# Reshaping a nanobody against a staphylococcal XRE regulator

The target, an XRE family transcriptional regulator from Staphylococcus: MEYRNLENLKETLLEHAQELLKGLRNSEYTVQEISESSGIHQQQIYAYKDNRRNINNARFETLIKFENAYIYINNKQN

The starting nanobody: EVQLVESGGGLVQAGGSLGLSCSASGLTGPIFAMGWYRQAPGKQREFVARILTSGYTKYADTVKGRFTISRDNAKNTVYLQMNSLKPEDTAVYYCSSVDISPNEYWGQGTLVTVSS

Predicted structure:
């Protein structure tokens, strides 16, 4: 039961990070914007954007940081 | 020790409303997410709603438009406002939380009974 909750949460965070990276690859926003809103260094964000790092292997803490950027971007579009 | 305490459960007629709350205490680190699950007799526990510290919310399809999750950061408390209740919403409702480690925590549950 407990691992199902955490597993479900991680799936949601991963989906959001993947959506964020897709938008980044489509130039919907800049690496700088994502770096500032997530706290992830631009070098790491470029690595995920360019598939040099696999987002599916990201630690939970990294997914949390991407979620901050995801929320920022969605709020900015309002 | 981290404790989650639910309150607000009870008996309500179909079409009615009920508010649940859940308070977290004994925290050893920052909470990232809080949420609600429910379990009807003889059924599997299912996701109801979740809210992140950022304010992002997610709902199960079966409750969208009827239930609203919210939080009070100062009190480490999450709320679930349940409107337009149906007999199918009858269940024990469990509060959950996830910290940044991550660690999961669960409350003991509060019973909601919706009569026709």
């Amino acid at each position: 039961m407990e691992y199902r909750n955490l597993e479900n949460l991680k799936e949601t965070l991963l989906e959001h990070a993947q959506e964020l990276l897709k938008g980044l690859r489509n130039s919907e926003y800049t690496v700088q914007e994502i770096s500032e809103s997530s706290g992830i260094h631009q070098q790491q964000i470029y690595a995920y954007k360019d598939n040099r790092r696999n987002i599916n292997n990201a630690r939970f803490e990294t997914l949390i940081k991407f979620e901050n950027a995801y929320i920022y971007i969605n709020n900015k579009q309002n | 020790e981290v404790q989650l305490v639910e309150s607000g459960g009870g008996l309500v007629q179909a079409g009615g409303s009920l508010g649940l709350s859940c308070s977290a205490s004994g925290l050893t680190g920052p909470i990232f997410a809080m949420g609600w699950y429910r379990q009807a007799p003889g059924k599997q526990r299912e996701f109801v709603a979740r809210i992140l510290t950022s304010g992002y919310t997610k709902y199960a399809d079966t409750v969208k438009g009827r239930f609203t999750i919210s939080r009070d950061n100062a009190k480490n408390t999450v709320y679930l406002q349940m409107n337009s209740l149906k007999p199918e919403d009858t269940a024990v409702y469990y509060c959950s939380s996830v910290d940044i480690s991550p660690n999961e925590y669960w409350g003991q549950g509060t019973l909601v009974t919706v009569s026709s």

The site was largely helical, spanning target residues N5 to H16 and F60 to I71. The binder reached it with all three CDR loops and part of its framework. Numbering runs sequentially along each chain, without an antibody scheme.

Every structure and effect here was computed, by comparing predicted interfaces, and none was measured. Each mutant was built on and judged against the template, the best design up to that point.

## CDR2 and the target's T12 and H16

Provided R50->V/Y56->F was present, the binder's grip was predicted to stay about the same. Binder R50 had hydrogen-bonded to target N8 and touched L9, while valine made no steady contact. F56 kept the tyrosine's contacts with target T12 and H16, but lost I71 and the hydrogen bond to H16. Those hydrogen bonds seemed dispensable, and the template stayed.

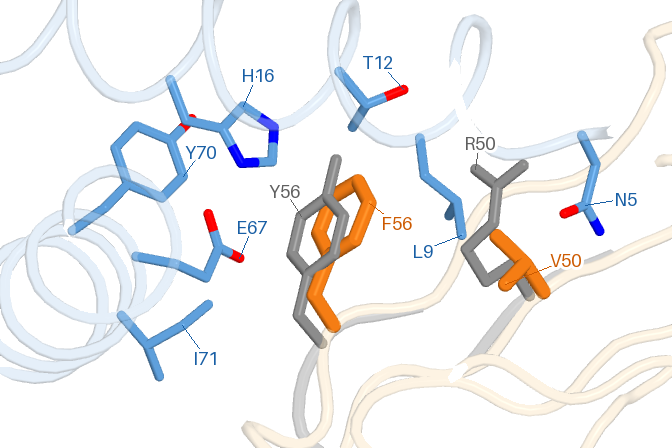
R50->V/Y56->F near target L9, T12 and H16, with old side chains gray, new ones orange and target residues blue. The close-ups each come from a single predicted structure, whose polar contacts are dashed; the discussion ignores those that don't recur across predictions.

As for S54->R/K58->R, this mutant was predicted to bind more loosely. Binder S54 had rested against target I71, and K58 had hydrogen-bonded to T12. The mutant could not be placed reliably, so there were no new contacts to explain the loss.

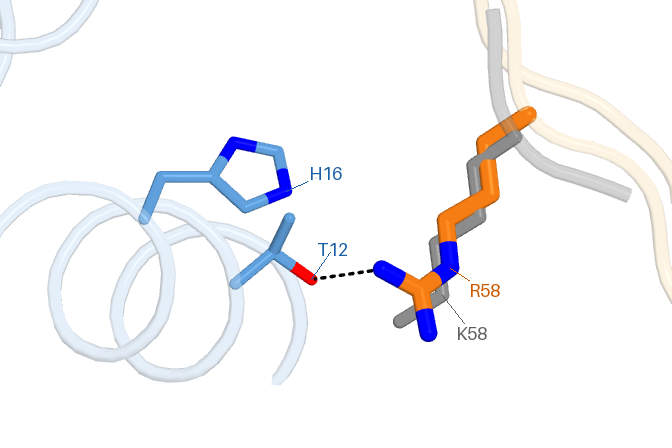
K58->R beside target T12 and H16.

## CDR3 and its CDR2 neighbours

The computed effect of P102->E on binding was positive. The proline had lain against target L6 and F60. Glutamate kept both and added a salt bridge to target K10, probably using its carbon stem for the hydrophobic pair and its charged tip for the lysine. This mutant became the template.

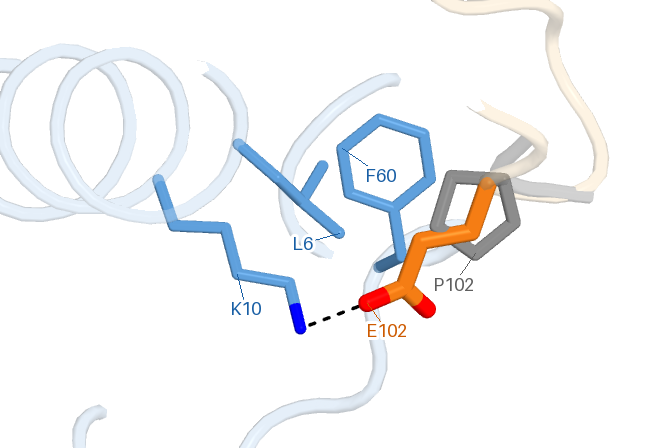
P102->E among target L6, K10 and F60.

When R50->F/Y56->Q was applied, binding was expected to weaken sharply. In the template, binder R50 hydrogen-bonded to target N5 and touched L9, while Y56 met T12 and H16. No trustworthy pose emerged, and neither change could be blamed alone.

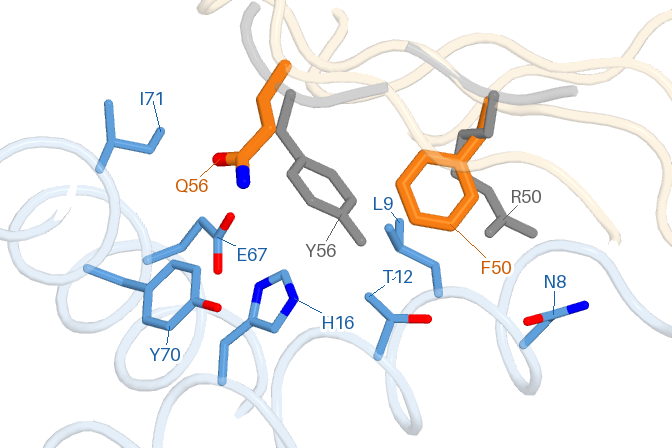
R50->F/Y56->Q near target N8, L9, T12 and H16.

For E102->G, the model predicted impaired binding. Glycine gave up the salt bridge to target K10 and only grazed L6 and F60. Binder R50, Y56 and V98 also lost contacts, suggesting that the damage spread beyond the missing side chain.

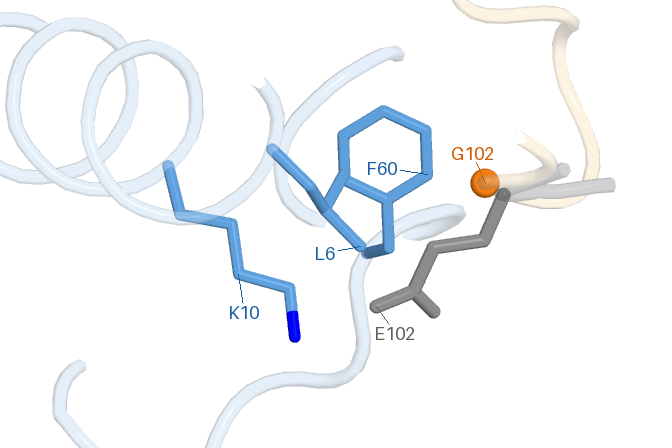
E102->G among target L6, K10 and F60.

With E102->Q in place, the binder's hold was predicted to loosen. Glutamine still touched target F60, but lost L6 and offered K10 a hydrogen bond in place of the salt bridge. Since the two side chains are nearly the same shape, the charge probably mattered, and E102 stayed.

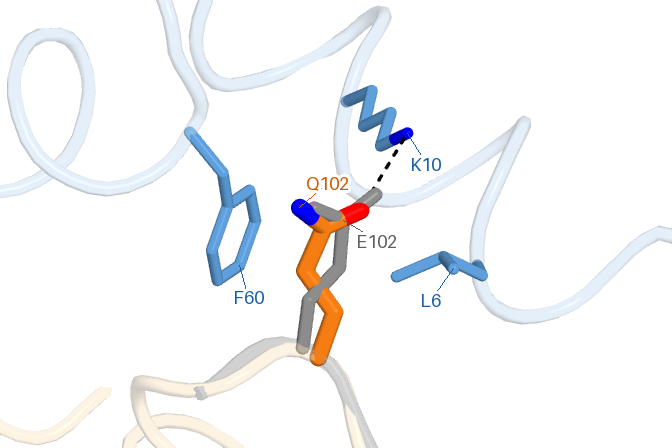
E102->Q among target L6, K10 and F60.

## Around the target's L6 and L9

The L52->F/V98->F mutant was predicted to bind far more loosely. Binder L52 had leaned on target E67, and V98 had nestled among L6, L9 and F60. Two added rings may have crowded the interface, but the pose was too uncertain to tell.

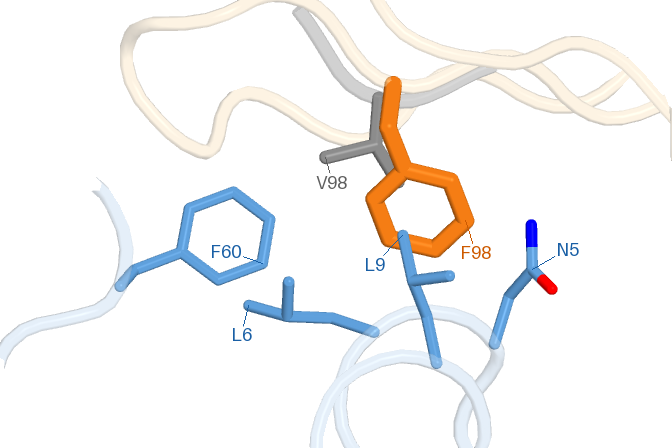
V98->F near target N5, L6, L9 and F60.

The modelled effect of V98->I was favorable. Isoleucine kept target L6 and L9 and traded F60 for N5, while binder S96 gained a hydrogen bond to N5 and R45 reached target M1. One extra carbon apparently filled this hydrophobic spot better, and I98 was carried forward.

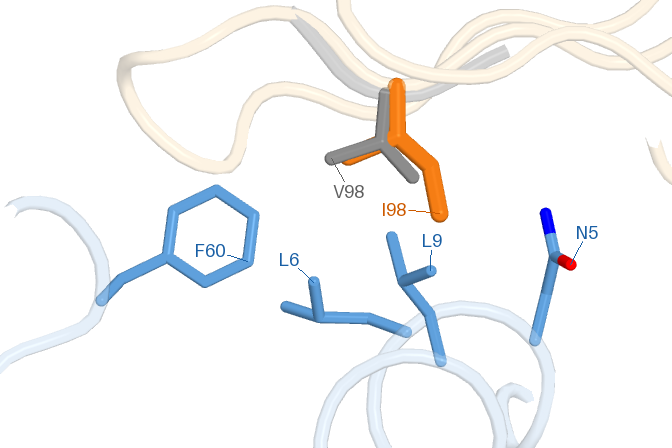
V98->I among target N5, L6, L9 and F60.

When G29->F/S101->K was introduced, binding was expected to strengthen. Neither original residue had touched the target steadily, and F29 did not either, but binder K101 formed a salt bridge with target E61. That charge pair was the likelier cause, though it was never tested alone. Both changes entered the template.

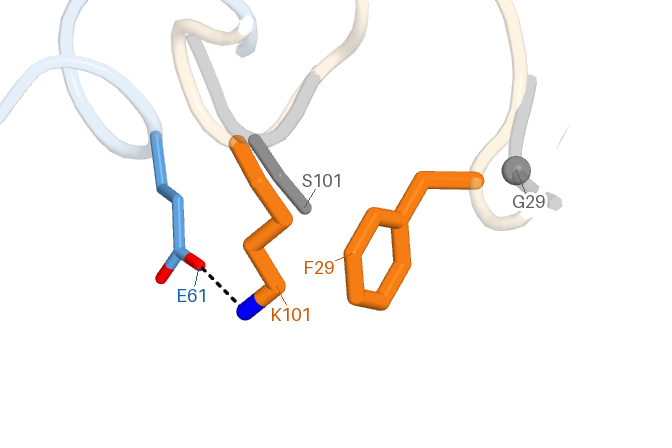
G29->F/S101->K, shown with target E61.

The prediction for A33->V/Y56->S was poorer binding. At binder position 33, valine added target L6 to alanine's contact with L9, but S56 lost the ring's contacts with T12 and H16. The pose shifted, and binder Y37 and R50 let go of target N5. Either the added bulk or the missing ring could have moved it.

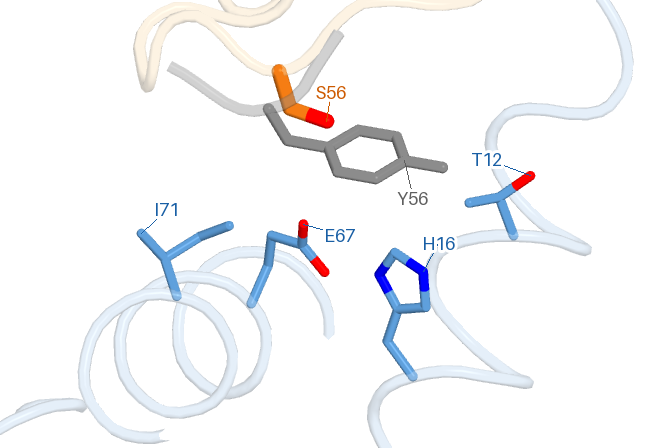
Y56->S near target T12, H16, E67 and I71.

## CDR1 and the surface around I64

Provided F32->H was present, the grip was predicted to slacken. The phenylalanine had touched target L9, L13 and I64. Histidine lost L13, and binder R50 slipped off L9. A more polar ring was probably a poor match for these oily side chains.

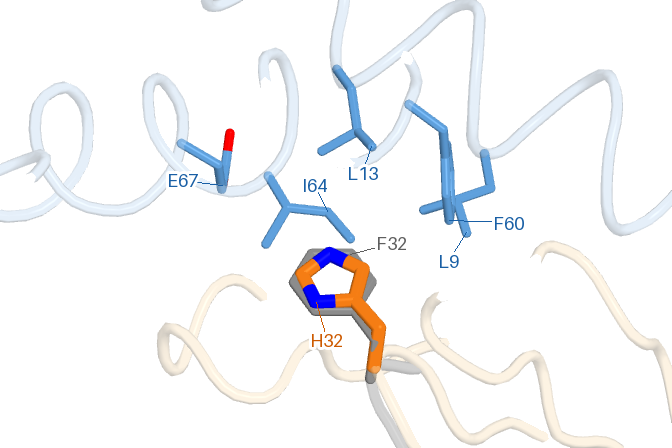
F32->H near target L9, L13 and I64.

As for F32->R, predicted binding was much looser. The model found no dependable pose. Placing a long, charged side chain where the ring had met target L9, L13 and I64 would plausibly be costly, so F32 remained.

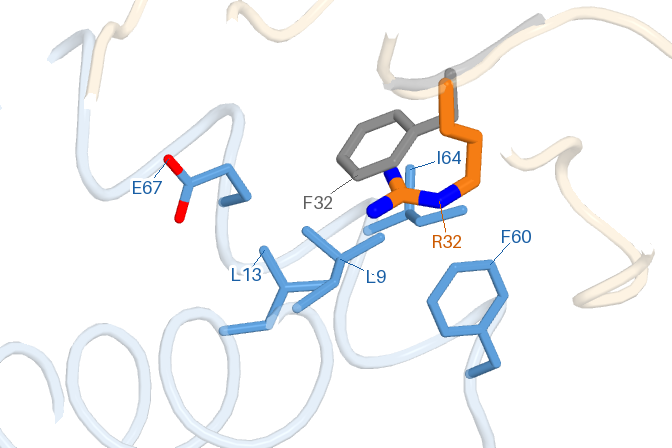
F32->R laid onto the template's pose, near target L9, L13 and I64.

The computed effect of F32->V/S54->A was positive. Binder V32 left target L9 and L13, kept I64 and picked up F60. A54 only brushed target E67, N68 and I71, where serine had rested on I71, and binder I100 gained contact with E61. Position 32 apparently needed hydrophobicity more than a ring, although the credit could not be divided. The pair was carried forward.

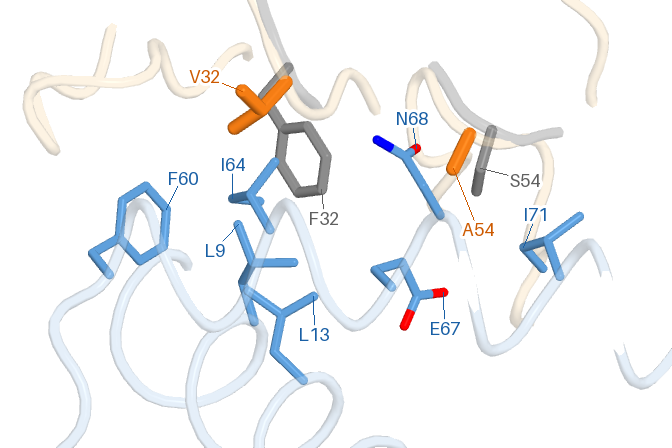
F32->V/S54->A near target L9, L13, F60, I64 and I71.

When A33->G/Y56->K was applied, binding was expected to fall steeply. Binder G33 lost target L9 and just skimmed L6, while K56 had no steady partner in place of T12 and H16. The pose moved, separating binder R50 from target N5 and L52 from E67. Both changes removed nonpolar contacts that may have held it in position.

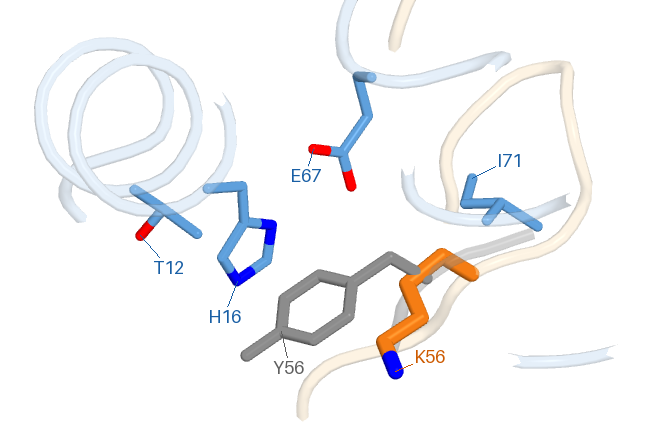
Y56->K near target T12, H16, E67 and I71.

## The target's N5 and E67 flanks

For I98->V/D99->N, the model predicted impaired binding. Valine kept only target L9 from isoleucine's contacts with N5, L6 and L9, and binder S96 lost its hydrogen bond to N5. Binder position 99 merely grazed target F60 before and after, so the smaller residue at 98 was the likelier cause.

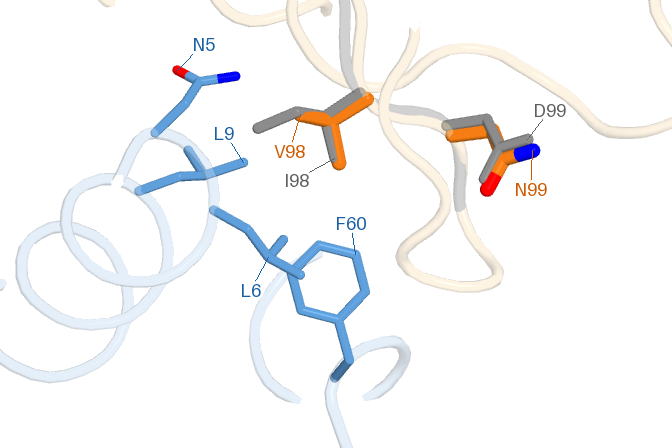
I98->V/D99->N near target N5, L6, L9 and F60.

With I98->Y present, the hold was predicted to loosen greatly. Tyrosine still touched target L6 and L9 and even hydrogen-bonded to the L6 backbone. However, binder A33 lost L9, and both R50 and S96 lost their hydrogen bonds to target N5. The ring seemed too large, making its own contacts at its neighbours' expense.

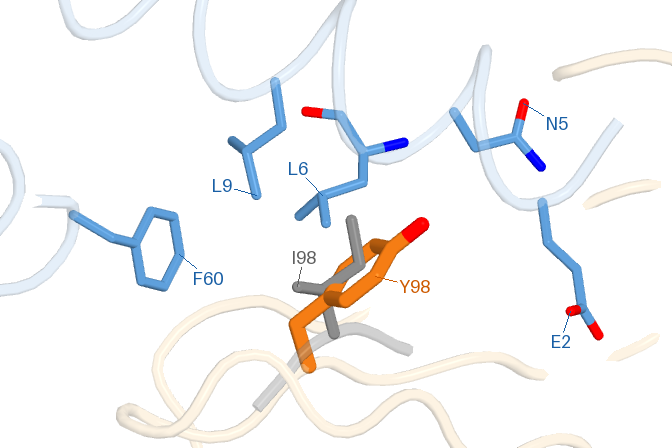
I98->Y among target E2, N5, L6, L9 and F60.

The L52->H mutant was predicted to bind about as well as the template. Leucine had touched target L9 and E67. Histidine kept L9, added T12 and hydrogen-bonded to E67. Binder R50 switched its hydrogen bond from target N5 to T12, and S96 lost its own to N5. Gains and losses apparently cancelled, and L52 stayed.

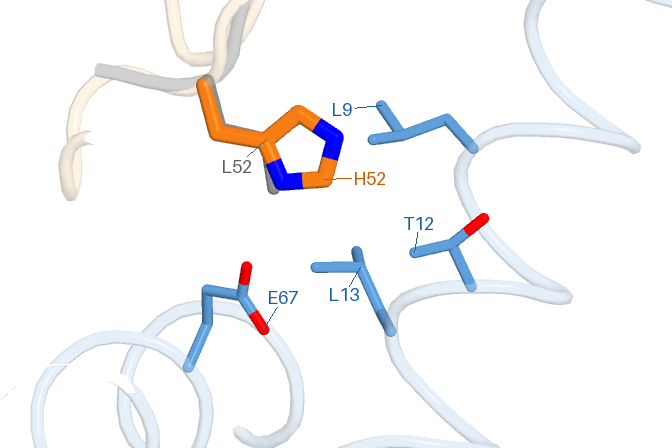
L52->H near target L9, T12, L13 and E67.

The modelled effect of A54->P/Y56->T was strongly negative. Binder P54 sat more firmly against target E67 and N68 than alanine had, and T56 hydrogen-bonded to E67. But T56 no longer met target T12 and H16, and binder R50 lost N5. The new contacts seemingly could not replace the ring's, though proline may also have strained the loop.

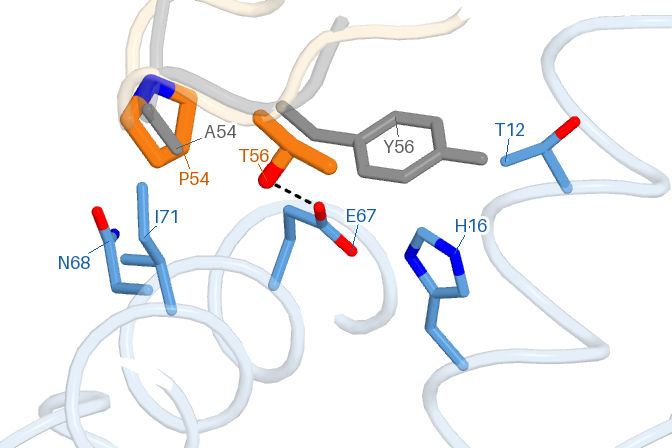
A54->P/Y56->T near target T12, H16, E67 and N68.

When I98->V/E102->P was applied, binding was expected to weaken. Both restored residues touched target L6 and F60, and V98 kept L9, but the contact with N5 and the salt bridge to K10 disappeared. Binder S96 also lost target N5, and K101 lost its bridge to E61. This agreed with the earlier single changes, and the template stayed.

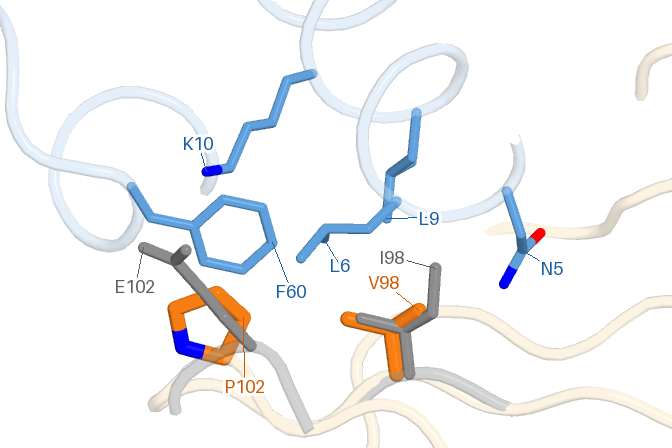
I98->V/E102->P among target N5, L6, L9, K10 and F60.

## What this target wants

The best design carried G29->F/F32->V/S54->A/V98->I/S101->K/P102->E. It had a confidently modelled interface and was predicted to bind far better than the start.

Its sequence: EVQLVESGGGLVQAGGSLGLSCSASGLTFPIVAMGWYRQAPGKQREFVARILTAGYTKYADTVKGRFTISRDNAKNTVYLQMNSLKPEDTAVYYCSSIDIKENEYWGQGTLVTVSS

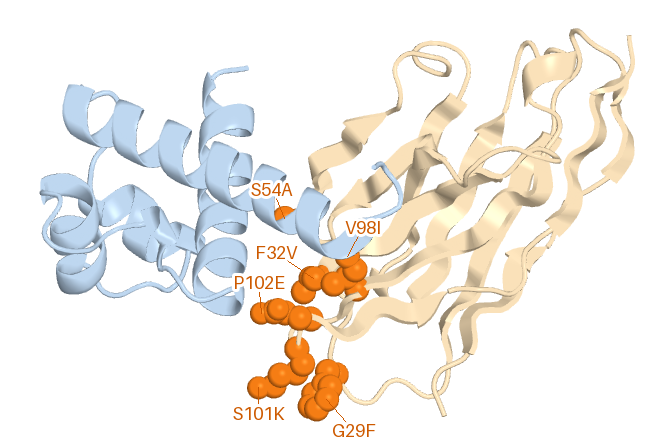
The whole final complex, with the target pale blue, the binder pale orange and side chains that differ from the start as orange spheres.

The predictions favored a snug hydrophobic centre over target L6, L9, F60 and I64. Binder position 98 did best with isoleucine, since valine seemed too small and mutants with a ring there fared much worse. Position 32 favored a nonpolar residue, with valine in the best design, and disfavored histidine and especially arginine.

At the edge, the predictions favored complementary charges: glutamate at binder position 102 for target K10 and, less certainly, lysine at 101 for E61. Proline, glycine and glutamine all fell short at 102.

They also favored an aromatic ring at binder position 56, against target T12 and H16. Every mutant lacking it did worse, although each carried a second change. Position 52 tolerated leucine or histidine. Beyond that, the predictions argued against changes that shifted the pose, and for keeping binder A33 against target L9 and Y37 against N5.